# Nanobody substitutions against a Streptococcus uberis MurR/RpiR family transcriptional regulator

Target sequence: MLIKEELETYPFSPAEAVTVAFILREVEVLENLSIQAIAKKTYTQPSTLVRIAKKLGFKGWVDFKKAYLAEHDYLTRSFTKVDSNIPFSALDNPMSIAKKNWYFRKGYNR

Starting nanobody, numbered sequentially like the target: DVQLQASGGGSVQAGGSLRLSCVASQNISSHSLLGWYRQVPGSQRERVALIDEDITIYAGSVEGRFTISRDNAKNSIYLQMNNLKPEDSAVYYCRASGRREYWGQGTQVTVSS

A model of the two together, with the target as the first chain:
Amino acid sequence: MLIKEELETYPFSPAEAVTVAFILREVEVLENLSIQAIAKKTYTQPSTLVRIAKKLGFKGWVDFKKAYLAEHDYLTRSFTKVDSNIPFSALDNPMSIAKKNWYFRKGYNR
Amino acid sequence: DVQLQASGGGSVQAGGSLRLSCVASQNISSHSLLGWYRQVPGSQRERVALIDEDITIYAGSVEGRFTISRDNAKNSIYLQMNNLKPEDSAVYYCRASGRREYWGQGTQVTVSS
């Protein structure tokens, strides 16, 4: 399951849901936002973002952010890049992309 | 409830400059991610520039030509657009994003070759 889909389907508390909605809406700029900035914009605390990350099975916010951004970047690159030199089926397999993002999620400890 | 009013659009020749302004009806606090978006008819809105405190983010197509800035005392953000190109022609919208998302009505920018 994609991290985006987990964010959309997990039964977060009402307070967490506001922050999750921001995270989903602003994925393309999250790289540039600190945990403190996100908390401030959603009228919550950094501990709420850590809790969201842990509920999804990550060690903390840094691990979640890395995996989530990597998933978004990979999906965007994979679905918008069709090179005449690259076989169409290898790049356009959504299941292969989702499995690869699951692997990245498991590996993001740094 | 926040209302955003964008202004400063107009017609210019390629290579020209324009400065867009967006005024909020209430205090634009550090609790909002502020920015400019643009839309050509028939296309989706695209991000142009964002500002959050001391961090600025630009679309690659406008980096080096456009500058976003903020004046908290005037509840305003600005977009300085230099070296304008015909592909910059669009309706420009300001946006505030945080707990909720607010959009301005937009201002037309037209760049002729």

All structures and binding outcomes here are predictions, with no experiment behind them.

## R99G

Problem: Does R99G in the binder's CDR3 weaken or strengthen the predicted association?

Solution: It strengthens it, and the mutant becomes the working design. Glycine gives up arginine's contacts with target V18, T42 and Y43 but keeps the backbone hydrogen bond to K41. The contacts do not explain the gain.

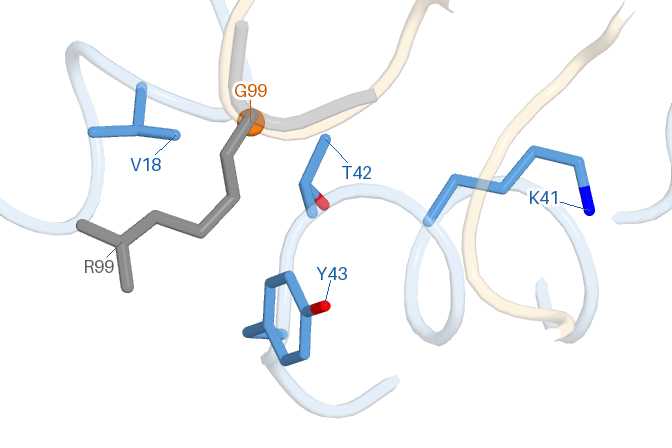
R99G beside target V18, K41, T42 and Y43, with the old side chain gray, the new orange and target residues blue. In every panel, a dashed line is a polar contact in that particular model; a bond that most other predictions lack is treated as absent in the text.

## E53Y

Problem: Is the CDR2 mutant E53Y predicted to be the better binder?

Solution: No, it is predicted to be far worse. Glutamate forms a salt bridge with target K40, which tyrosine only grazes. The lost negative charge or the added bulk may be responsible.

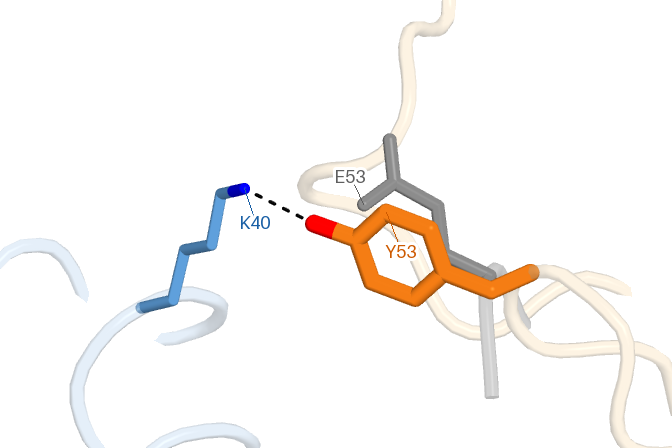
E53Y beside target K40.

## G99A and R100Q

Problem: Could G99A with R100Q, both in CDR3, cost the binder some grip?

Solution: No, the predicted grip tightens, and both are carried forward. Alanine keeps the backbone bond to target K41 and adds contact with Y43, while binder H31 regains a hydrogen bond to target K40's backbone. Position 100 stays marginal to target R25. Alanine's contribution is plausible but not isolated.

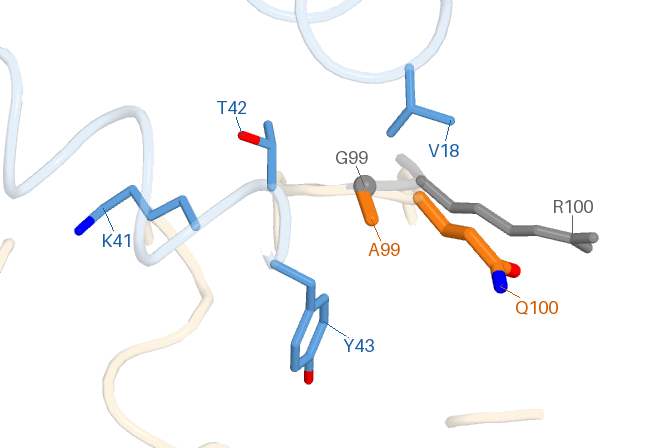
G99A and R100Q with target V18, K41, T42 and Y43.

## S30D and S97D

Problem: Do S30D in CDR1 and S97D in CDR3 compromise recognition of the target?

Solution: Yes, predicted recognition suffers badly. Position 30 still only brushes target K40. S97 hydrogen-bonds to target R25 and E26, whereas aspartate forms a salt bridge with R25 but brings like charge near E26. That exchange is the likelier cause.

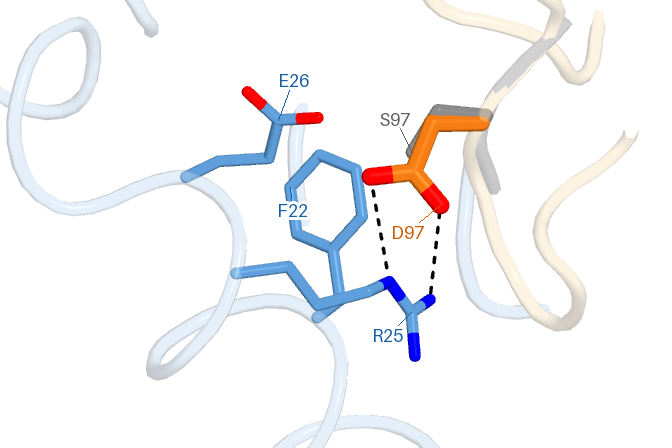
S97D beside target F22, R25 and E26.

## E53D

Problem: Which is predicted to bind more strongly, E53D or the working design?

Solution: Neither; they look equivalent, so E53 stays. The shorter aspartate loses the salt bridge to target K40, making that bridge appear dispensable. Tyrosine's penalty more likely reflects its size or lack of charge.

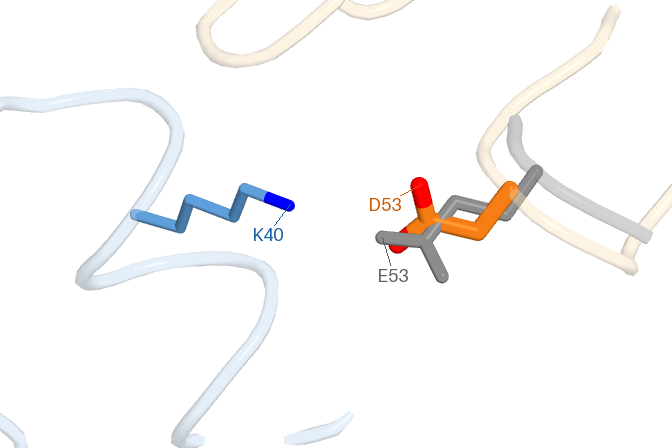
E53D beside target K40.

## S32D and L33R

Problem: Do S32D and L33R in CDR1 weaken or strengthen the association?

Solution: They greatly weaken the predicted association, leaving no reliable binding arrangement. In the working design, S32 skims target K41, and L33 rests against E26 and K41. Arginine may fit poorly there, but either substitution could be responsible.

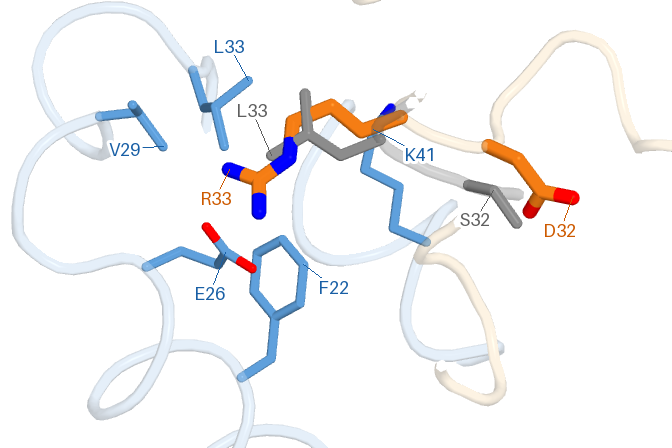
S32D and L33R overlaid on the earlier pose, with target F22, E26, V29, L33 and K41.

## D52A

Problem: Is the CDR2 mutant D52A predicted to bind better?

Solution: No, far worse, and it cannot be placed on the target with confidence. D52 lies against target K41 and forms a salt bridge with it. Alanine cannot pair with that charge, suggesting this bridge matters.

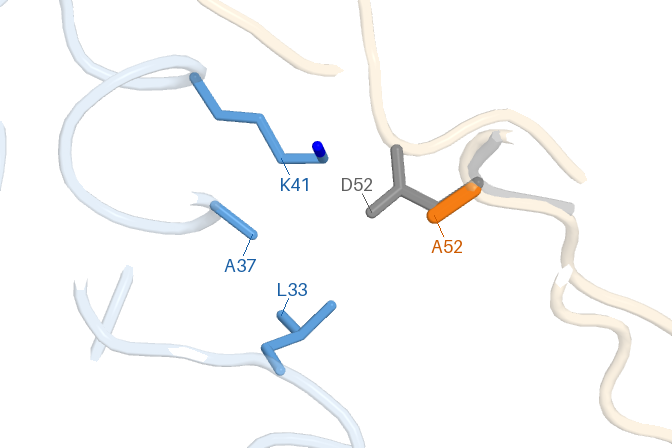
D52A overlaid on the earlier pose, with target L33, A37 and K41.

## E101Y

Problem: Could E101Y in CDR3 loosen the binder's grip?

Solution: Yes, the predicted grip loosens. Both side chains contact target R25, but tyrosine lacks a complementary charge, which may matter. Binder H31 and E53 also switch their polar bonds from target K40 to K41, and H31 leaves target Y43.

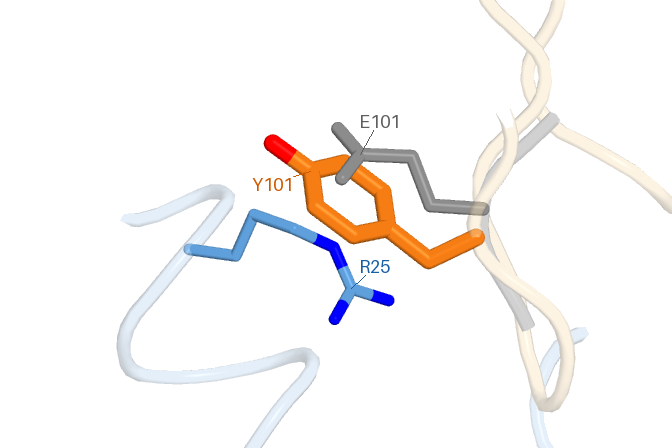
E101Y beside target R25.

## D52H and G98R

Problem: Do D52H in CDR2 and G98R in CDR3 compromise recognition?

Solution: Yes, severely, according to the prediction. Histidine replaces the salt bridge to target K41 with a hydrogen bond. Arginine keeps the backbone bond to target R25 and adds hydrogen bonds to Y43 and the K40 and K41 backbones. Meanwhile, binder H31 and E53 lose their bonds to target K40. The new contacts apparently cannot compensate, though neither substitution is isolated.

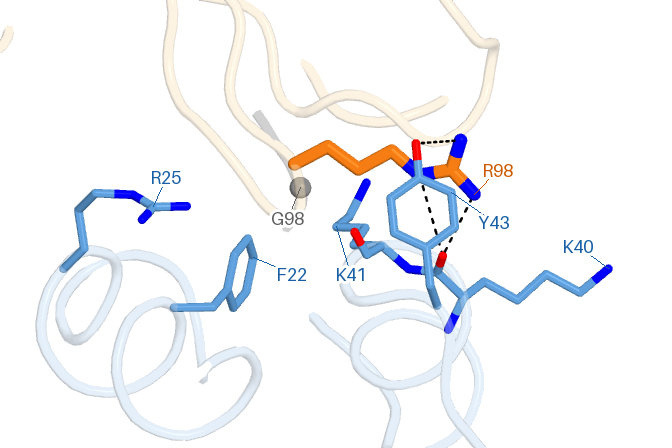
G98R among target F22, R25, K40, K41 and Y43.

## S30G and I55V

Problem: Which binds more strongly, the working design or the mutant with S30G in CDR1 and I55V in CDR2?

Solution: They are predicted to be equivalent, and neither substitution is kept. Position 30 stays on the fringe of target K40, now also brushing K41, and position 55 hardly reaches target N32. Trimming such peripheral side chains seems to cost little.

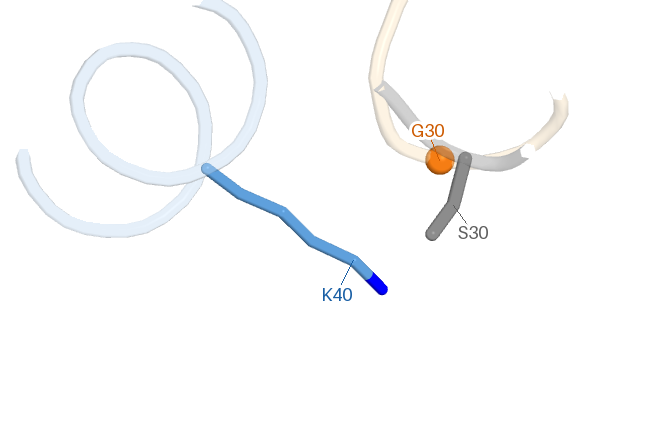
S30G beside target K40.

## S97D and E101D

Problem: Do S97D and E101D in CDR3 weaken or strengthen the association?

Solution: They sharply weaken it in the model, which finds no dependable placement. The substitutions remove serine's hydroxyl beside target R25 and E26 and shorten the acid contacting R25. S97D, shared with an earlier poor mutant, is the stronger suspect.

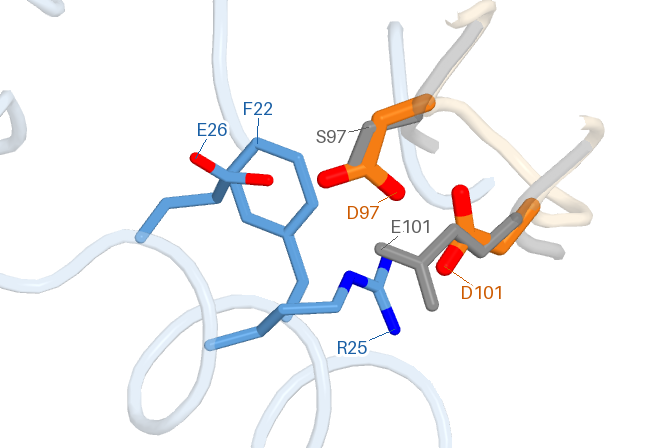
S97D and E101D overlaid on the earlier pose, with target F22, R25 and E26.

## S32F and I57L

Problem: Is the mutant with S32F in CDR1 and I57L in CDR2 predicted to bind better?

Solution: Yes, and it becomes the working design. Position 32 remains marginal to target K41. Where isoleucine contacts only target N32, leucine also reaches V29 and the strand residues W102 and F104. Binder framework residue R47 gains contact with target E28. Leucine's hydrophobic packing is a plausible cause, although F32 may contribute.

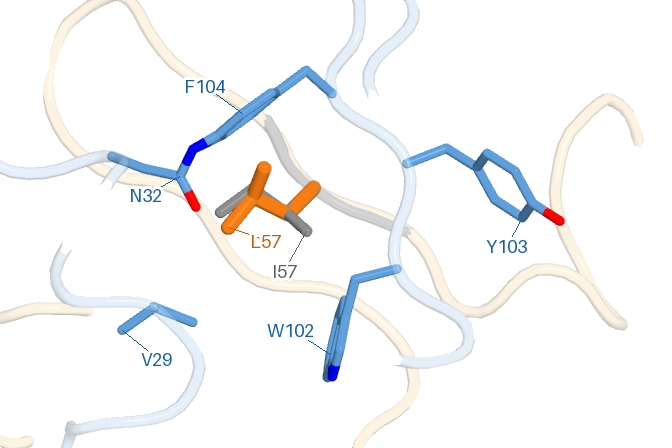
I57L, with the old binder overlaid on the new pose, beside target V29, N32, W102, Y103 and F104.

## S97E

Problem: Could S97E in CDR3 cost the binder some grip?

Solution: Yes, the predicted grip loosens greatly. Like aspartate, glutamate trades serine's hydrogen bonds for a salt bridge with target R25 and like charge near E26. This lone substitution suggests that a small neutral hydroxyl suits the oppositely charged pair better than an acid does.

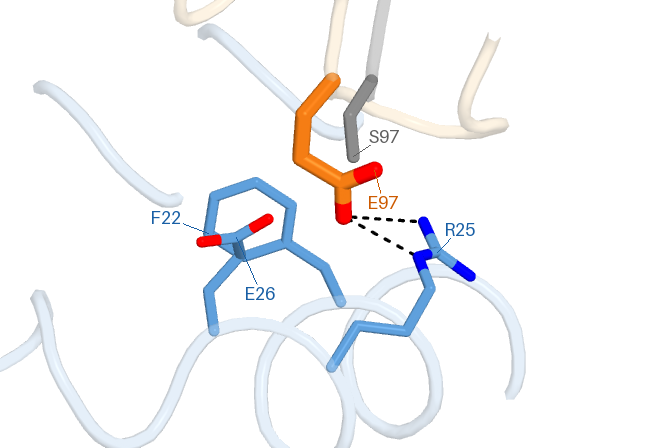
S97E beside target F22, R25 and E26.

## H31F

Problem: Does H31F in CDR1 compromise recognition?

Solution: Yes, predicted recognition falls steeply, and the binder's position becomes uncertain. Histidine nestles against target K40 and Y43 and hydrogen-bonds to the K40 backbone. Phenylalanine is also aromatic but cannot make that bond, which probably explains the loss.

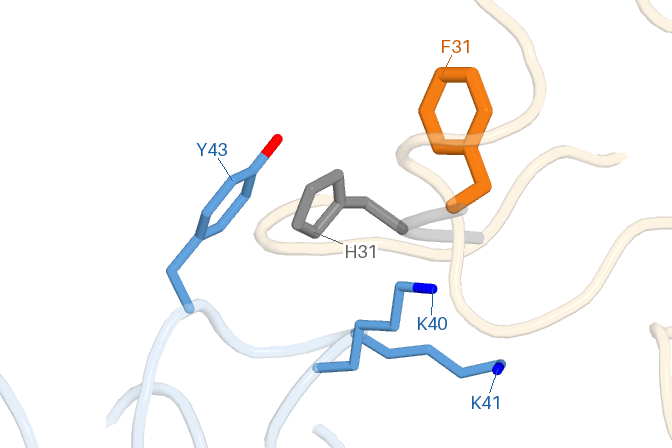
H31F overlaid on the earlier pose, with target K40, K41 and Y43.

## L57M and S97G

Problem: Which binds more strongly, the working design or the mutant with L57M in CDR2 and S97G in CDR3?

Solution: The working design is predicted to be far stronger. Methionine retains only target N32, losing V29, W102 and F104, while glycine loses the hydrogen bonds to R25 and E26. The binder shifts, and its L33 leaves target E26. Either substitution could drive the loss.

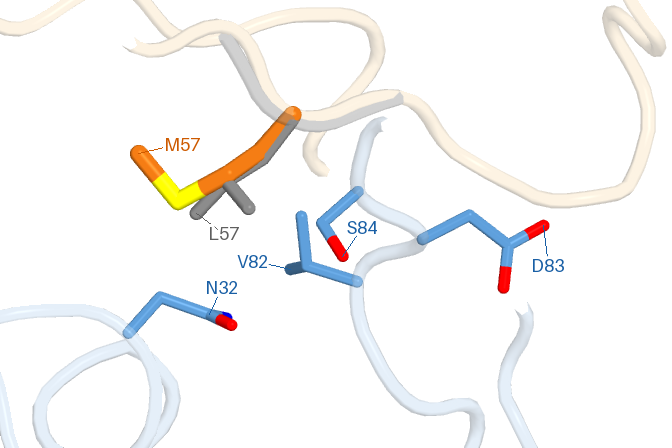
L57M, with the old binder overlaid on the new pose, and target N32, V82, D83 and S84.

## G98V

Problem: Does G98V in CDR3 weaken or strengthen the association?

Solution: It greatly weakens the predicted association. The backbone bond to target R25 survives, but the binder moves: R47 loses a salt bridge with target E28, and L57 leaves target V29. As the arginine mutant also hints, this position may tolerate a side chain poorly.

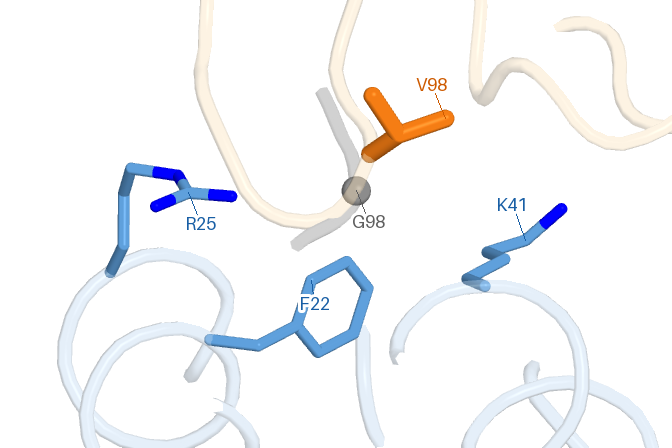
G98V beside target F22, R25 and K41.

## S30G and Q100R

Problem: Is the mutant with S30G in CDR1 and Q100R in CDR3 predicted to bind better?

Solution: No, it is comparable, so the working design stands. Glycine lightens the contact with target K40, and position 100 stays marginal to target R25. Restoring arginine with little apparent effect suggests that G99A mattered more than R100Q earlier.

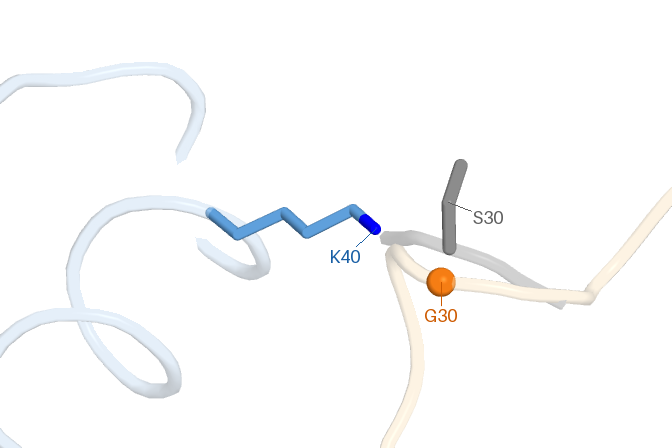
S30G beside target K40.

## What the predictions favor

The best design carries S32F, I57L, R99A and R100Q. It has a confidently modelled interface and is predicted to bind far better than the starting nanobody.

Final sequence: DVQLQASGGGSVQAGGSLRLSCVASQNISSHFLLGWYRQVPGSQRERVALIDEDITLYAGSVEGRFTISRDNAKNSIYLQMNNLKPEDSAVYYCRASGAQEYWGQGTQVTVSS

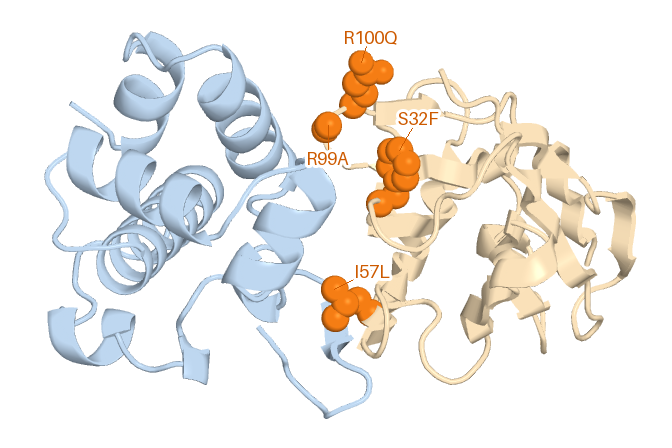
The final complex, with the target pale blue, the binder pale orange and side chains that differ from the start as orange spheres.

Around target K40, K41 and Y43, the predictions favor a hydrogen-bonding histidine at binder position 31, aspartate at 52, an acid at 53 and a small residue at 99. Target R25 and E26 appear to want serine's hydroxyl at binder 97, glycine at 98 and glutamate at 101. Binder L33 and R95 also meet target E26, although neither is tested alone.

Binder L57 covers the hydrophobic patch of target V29, W102 and F104, supported by L50 and by R47, which pairs with target E28. Binder positions 30, 55 and 100 seem tolerant of the changes tried.

The predictions argue against acids at binder 97, added bulk at 98, and removing the charge at 52 or the polar ring at 31. Replacing the acids at 53 or 101 with tyrosine is also disfavored.